Mutating a minibinder against a CopZ zinc binding domain

The target was a CopZ zinc binding domain-containing protein from Selenihalanaerobacter shriftii, possibly just one domain of it. The site combined cysteine-bearing loops, short strands and the edge of a helix.

Target sequence: MSDCGCDCGCNDVQSKEQESNLLECPTCGEEGKGVPFDVIKTFINKDLRRDITNGEFYICLNSKCKTAYYNKNGDYLFSINGIQKPIWFKEGSKPKIACYCNDITYEQVKKAVNQYDLRSWKEIVLHYNEKIICKCSKLNPTGECCSDNFNKVIDRF

Starting binder, 86 residues: NPPSFPSLGISREQLREIIREVFERNRGNLPRSIRQQREGVLAAFEPFRDWSREQIERRIERLRRRGDPAALFIARVLERILEVAQ

Modelled complex:
């Protein structure tokens, strides 16, 4: 498969699968989802994570909540102001990123579709980049493949 | 026209002062990340201004039951909001 981000993690033999545990966000109370620790290394500013070596972390999935990540023990709580890249579904975040592995924004997808009639993930990635990178378990803020969201972004345009 | 479940109506300035007060009273018991990112905490709690008394009371109950450092800090902020609100 070569379109819509199915390549994001589908064939990643180095996959660092995160346990799919749920834990309420302490701020808003909505269920958050466990993420691989590699995501924390990617998204939390180095200064804020200096003492963090491991742990069970969760992303708050509520778009209206400004909490990004928290751990099971309650020792850490990180807001969207302390992360290195915006989380696409959080209200007010900019830019909206459609593919984190390959650094493609919603605006770039819009341009690719409308100006070049490119309608697959692979075509759009290769339009902007020399190669395809597929490491969603490390680079995506949820640790999951971006294929469903990327397809929705393509279909908007 | 008030909402269907009216908020307590505290201002951003009141919320900032509440958070500062709770922060100072609890410095030794705060999660490390909260101590290090005070401005981020202020932003994260902004939506509490839109919560009703009932929403806040339910959240406090659940947070107190969890009892971890982040939960207790948030519970104390919410309790102060209830005290400050008319």
């Amino acid at each position: 498969m070569s379109d819509c981000g199915c390549d994001c993690g589908c064939n990643d033999v180095q996959s660092k699968e995160q346990e799919s545990n749920l834990l309420e966000c302490p701020t808003c109370g909505e269920e958050g989802k466990g993420v691989p620790f590699d995501v924390i290394k990617t998204f939390i500013n180095k200064d804020l994570r200096r003492d963090i070596t491991n742990g069970e972390f969760y992303i708050c999935l509520n778009s209206k909540c400004k909490t990004a990540y928290y751990n099971k023990n309650g020792d850490y709580l990180f807001s969207i102001n302390g992360i290195q890249k915006p989380i696409w579904f959080k209200e007010g975040s900019k830019p909206k990123i459609a593919c984190y592995c390959n650094d493609i924004t919603y605006e770039q997808v819009k341009k690719a579709v409308n100006q070049y009639d490119l309608r697959s993930w692979k075509e759009i990635v290769l339009h902007y980049n020399e190669k395809i990178i597929c490491k969603c378990s490390k680079l995506n803020p949820t640790g999951e493949c971006c294929s469903d969201n990327f397809n929705k972004v393509i279909d908007r345009f | 026209n008030p909402p269907s479940f009216p908020s307590l109506g505290i201002s951003r300035e009141q919320l900032r002062e509440i958070i500062r007060e709770v922060f100072e009273r609890n410095r030794g018991n705060l999660p490390r990340s909260i101590r290090q990112q005070r401005e981020g905490v202020l932003a994260a709690f902004e939506p509490f201004r839109d919560w009703s008394r009932e929403q806040i009371e339910r959240r406090i109950e659940r947070l107190r039951r969890r009892g971890d450092p982040a939960a207790l800090f948030i519970a104390r902020v919410l309790e102060r909001i209830l005290e400050v609100a008319q």

All structures and outcomes here were computed, so each change in binding is a prediction rather than a measurement. Every round mutated the incumbent, the best design so far, and was compared with it. Residues belong to the binder unless marked as the target's.

Round 1 was Q37→Y/L63→W. Q37, in helix 2, hydrogen bonded to the backbone of target L77 and lay against target F78, while L63, in helix 3, rested on target P26. The pair was predicted to impair binding. Y37 hydrogen bonded to target T67 and covered target L77 through S79, and W63 spread over target E24, P26 and G29. The added bulk may not have repaid the lost backbone bond to the strand.

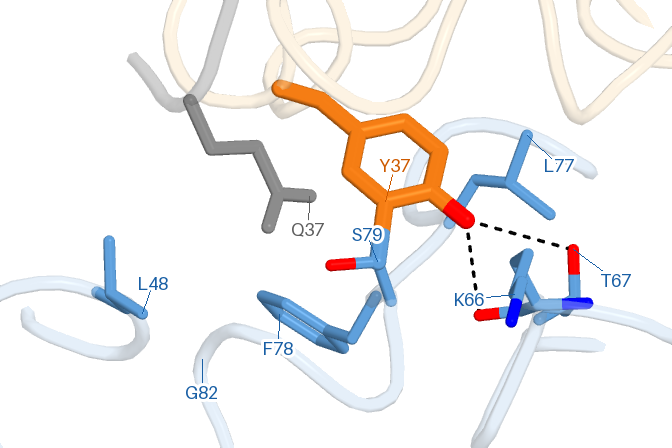
Q37→Y near target T67, L77, F78 and S79, with the old side chain gray, the new one orange and target residues blue. These views use one predicted model apiece and draw its polar contacts as dashes; only those that persist from model to model count as bonds in the text.

Round 2, L63→M/D68→H, changed that same leucine and a loop aspartate lying against target N73 and G74. Binding was predicted to be severely impaired. The binder could not be placed reliably, leaving no contacts to explain why.

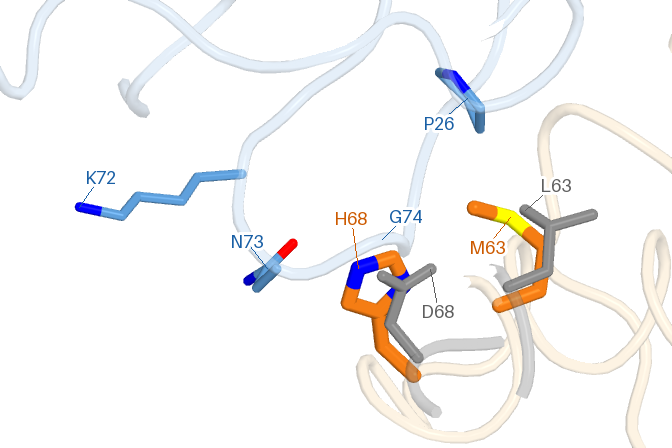
L63→M/D68→H with target P26, K72, N73 and G74.

In round 3, P47→N/D68→T replaced a helix 2 proline that grazed target K64, along with the aspartate beside target N73 and G74. This was predicted to impair binding. N47 hydrogen bonded to the backbone of target K64, and T68 kept the aspartate's neighbors. R59 lost its salt bridge to target E24, which may have outweighed the new bond.

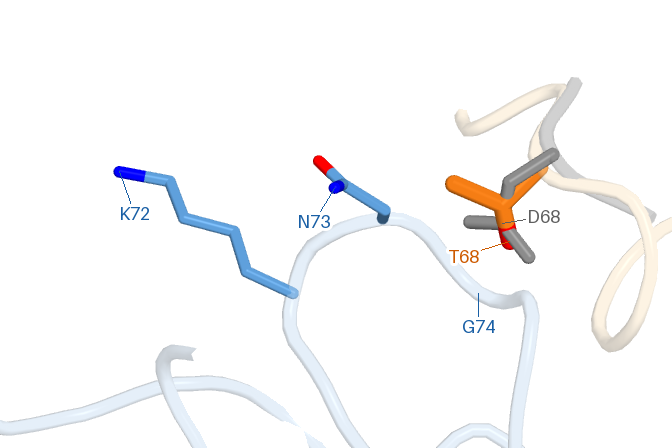
D68→T beside target K72, N73 and G74.

Round 4 tried E39→K/D68→E. E39, in helix 2, only brushed target N81, and D68 sat on target N73 and G74. The prediction was again impaired binding. K39 found no lasting partner and E68 touched the same loop, so the contacts offered little explanation.

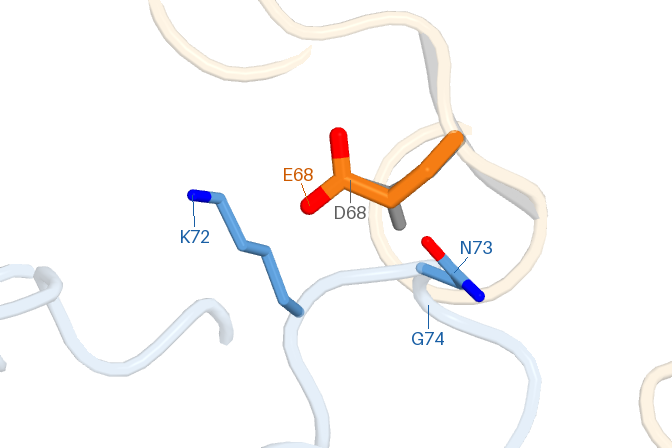
D68→E beside target K72, N73 and G74.

Q36→R/Q37→R followed in round 5. Q36 skimmed target L48, and Q37 held the backbone of target L77. A large impairment of binding was predicted, with no dependable model of the complex. Adjacent long, charged side chains may have been a poor fit near target L48 and F78.

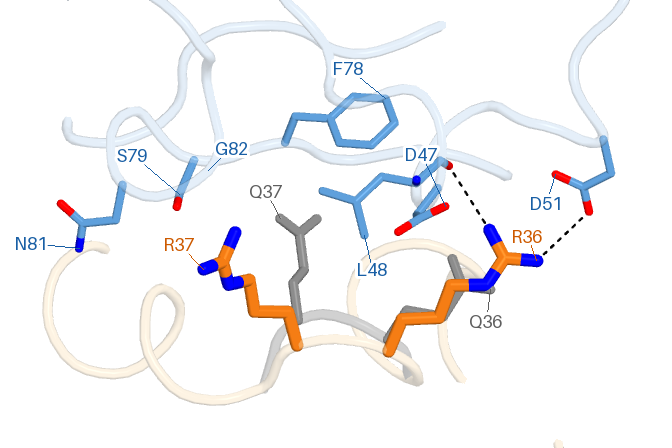
Q36→R/Q37→R with target D47, L48, F78 and S79.

Round 6 made A44→Y/R62→Y. A44, in helix 2, touched target K66, and R62, in helix 3, formed a salt bridge with target E24. These were predicted to impair binding greatly. Y44 reached target T67 and hydrogen bonded to the backbone of target L77 through S79, but Y62 offered target E24 only a neutral hydrogen bond, and P31 left target D75. Either the lost charge pair or a shift to accommodate the ring could have been responsible.

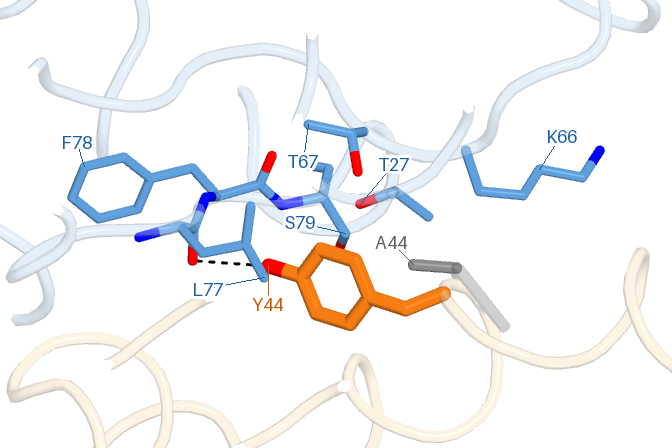
A44→Y near target T67, L77, F78 and S79.

Round 7 was E39→N/R66→Q. E39 had little hold on target N81, whereas R66, in helix 3, hydrogen bonded to the backbone of target E24 and lay on target P26. Predicted binding was badly impaired, and no trustworthy arrangement emerged. Losing the arginine's reach was a plausible cause, though it was not tested alone.

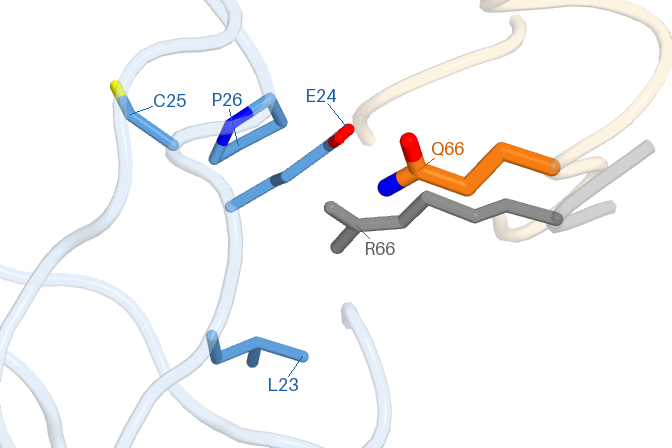
R66→Q with target L23, E24, C25 and P26.

In round 8 came S33→F/A44→D. S33, in helix 2, nestled against target Y76 and F78 and bonded to the backbone of target L77, while A44 touched target K66. The combination was predicted to impair binding sharply, and the binder's position became uncertain. Phenylalanine lacks serine's hydroxyl and may have crowded the strand, though the new charge could also have hurt.

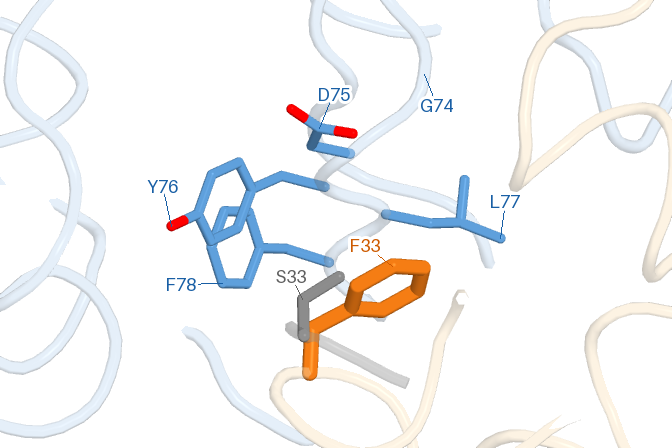
S33→F with target Y76, L77 and F78.

Round 9, Q36→L/F48→L, altered the glutamine at the fringe of target L48 and a helix 2 phenylalanine resting on target T27. Binding was predicted to be heavily impaired. L36 settled against target L48, but the binder's new L48 hardly reached target T27 or C28. Leucine was perhaps too short to replace the ring.

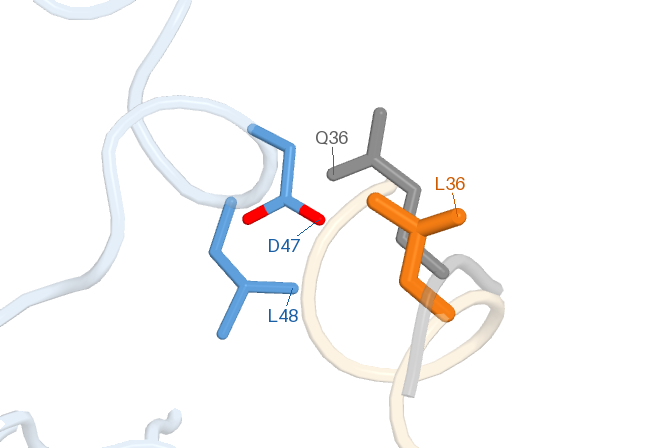
Q36→L near target D47 and L48.

Round 10 combined F48→L/I74→V, trimming the ring on target T27 and a helix 4 isoleucine on target P26. Here too the predicted impairment was large. V74 still met target P26, while leucine again made only glancing contact with target T27 and C28. The repeat pointed toward F48 mattering, without isolating it.

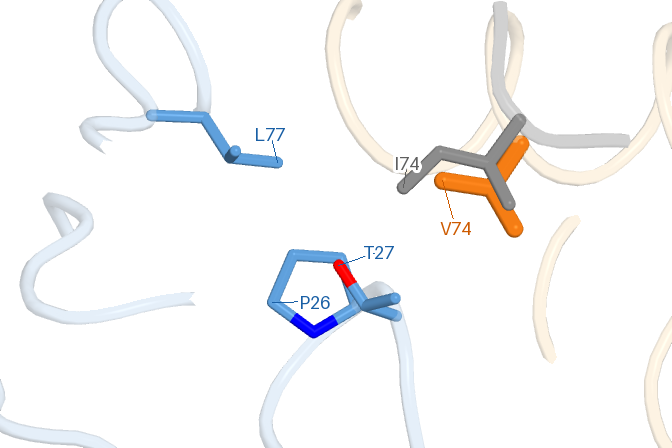
I74→V near target P26, T27 and L77.

Round 11 introduced L30→I/P47→Y. L30, in a loop, had no persistent target contact, and P47 grazed target K64. The pair was predicted to improve binding and became the incumbent. I30 stayed off the target, while Y47 lay across target C28, K64 and C65. Elsewhere, Q37, A70 and I74 gained target L48, L77 and T27, respectively. The ring probably covered the cysteines better than proline or asparagine had, although I30 may have helped indirectly. F45 and W51 lost their target contacts, as in several earlier rounds, suggesting those were dispensable.

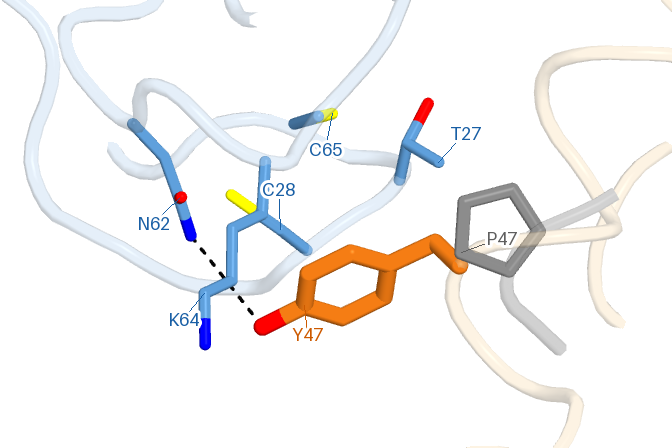
P47→Y near target C28, K64 and C65.

Round 12 added A44→L/D68→N. In the new incumbent, A44 only skirted target T27, K66 and T67, and D68 still lay on target N73 and G74. Improved binding was predicted, and both mutations were carried forward. L44 fitted against target T67, L77 and S79, G40 regained a backbone hydrogen bond to target S79, and A43 met target K66. Leucine seemed to fill a gap without tyrosine's bulk or aspartate's charge. N68 kept the same neighbors, so any benefit from dropping its charge was not visible in the contacts.

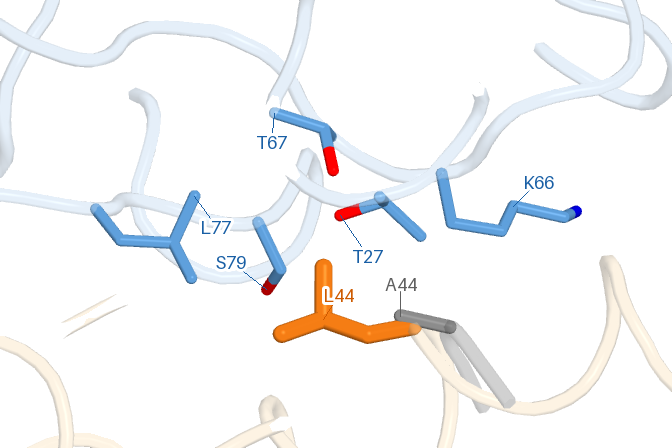
A44→L near target T67, L77 and S79.

Round 13 tested Q37→L/L63→Y. Q37 by then hydrogen bonded to target L77 and S79 and leaned on target L48 and F78, while L63 scarcely met target P26. The mutations were predicted to impair binding markedly. Y63 bonded to the backbone of target P26, T27 and G29, but L37 sat loosely, and G40 lost its bond to target S79. Like tyrosine and arginine, leucine apparently could not stand in for the glutamine amide, though Y63 may have shared the blame.

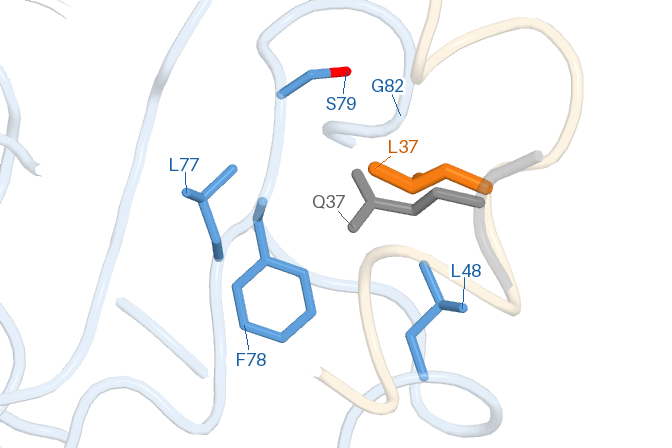
Q37→L near target L48, L77, F78 and S79.

Round 14, S7→L/D50→G, involved loop residues with no regular target contact. Predicted binding was essentially unchanged, so the incumbent stayed. Neither replacement engaged the target, which probably explained the indifference.

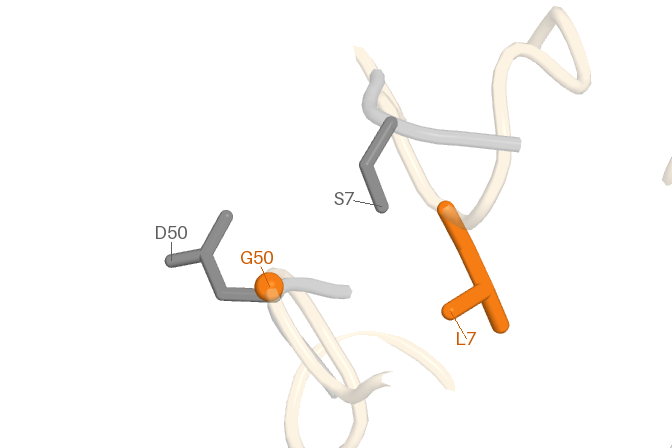
S7→L/D50→G with the old binder overlaid on the new pose and no target residue near enough to draw.

Round 15 was R32→Y/Q36→V, both in helix 2. R32 formed a salt bridge with target D51, and Q36 brushed target D47 and L48. The prediction left binding about where it was, and neither was kept. Y32 hydrogen bonded to target R50 and V36 rested on target L48, possibly an even trade.

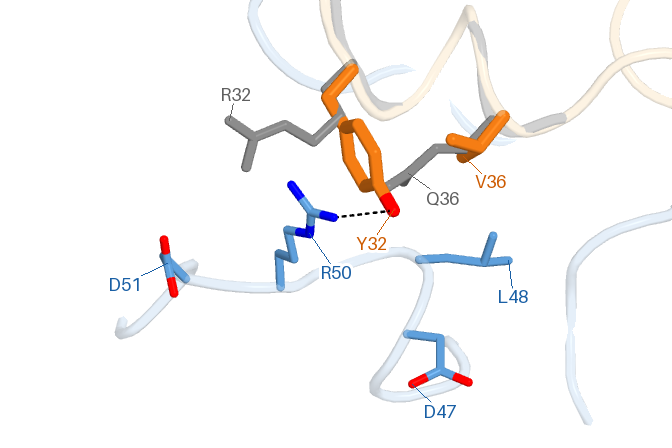
R32→Y/Q36→V near target D47, L48, R50 and D51.

In round 16, R32→S/N68→S shortened the partner of target D51 and the asparagine on target N73 and G74. No real change in binding was predicted, and the incumbent stood. S32 lost hold of the target and S68 only grazed the loop, suggesting that neither old side chain contributed much.

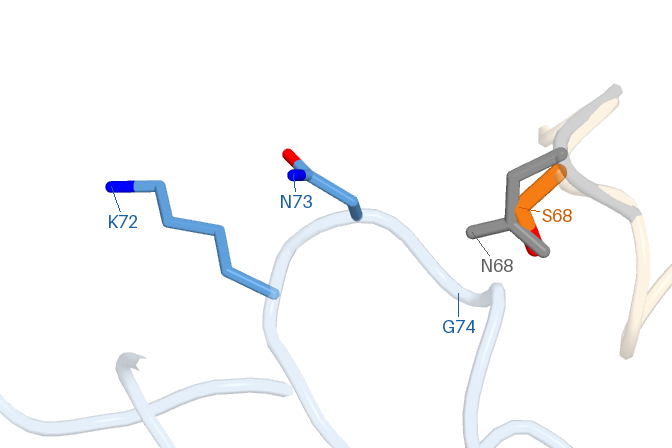
N68→S beside target K72, N73 and G74.

Round 17 made R27→P/L44→A. R27, in a loop, had no stable target contact, while L44 sat against target T67, L77 and S79. This was predicted to impair binding. P27 stayed clear of the target, A44 only skimmed target T27 and K66, and the contacts that G40 and A43 had gained in round 12 vanished. That supported a role for leucine, although the proline could have disturbed the binder's own fold.

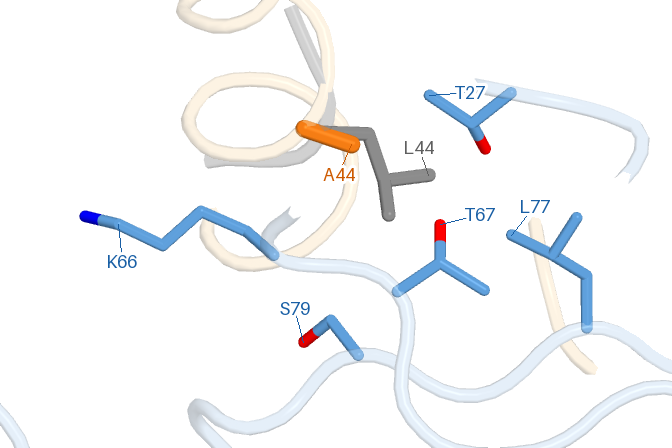
L44→A near target T27, K66, T67, L77 and S79.

The best design was the round 12 incumbent, carrying L30→I/A44→L/P47→Y/D68→N. It was predicted to improve binding greatly over the start, and its interface was modelled with confidence.

Final sequence: NPPSFPSLGISREQLREIIREVFERNRGNIPRSIRQQREGVLALFEYFRDWSREQIERRIERLRRRGNPAALFIARVLERILEVAQ

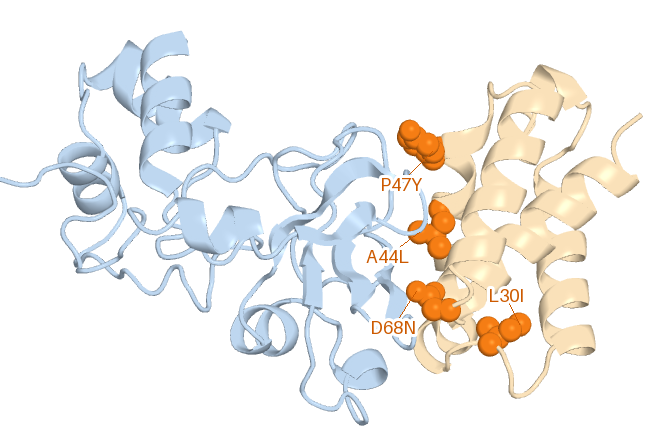
The whole final complex, with the target pale blue, the binder pale orange and side chains that differ from the start as orange spheres.

Because mutations came in pairs, single-position preferences remained inferences. Overall, the predictions favored a helix 2 that held the target strand around L77 and S79 with a small polar S33, the amide of Q37 and the backbone of G40. Beside these, they favored a medium hydrophobic side chain at 44, tyrosine at 47 over target C28 and C65, and phenylalanine at 48 on target T27. The favored design also kept arginines at 59, 62 and 66 along target E24 through C28, with A70 against target G74 and I74 against target P26. Positions 32 and 36 looked tolerant, and asparagine or serine served at 68. The predictions argued against replacing Q37, putting bulk at 33 or 63, putting a ring or negative charge at 44, shrinking F48, or giving up R62 or R66, even when the substitute made new contacts.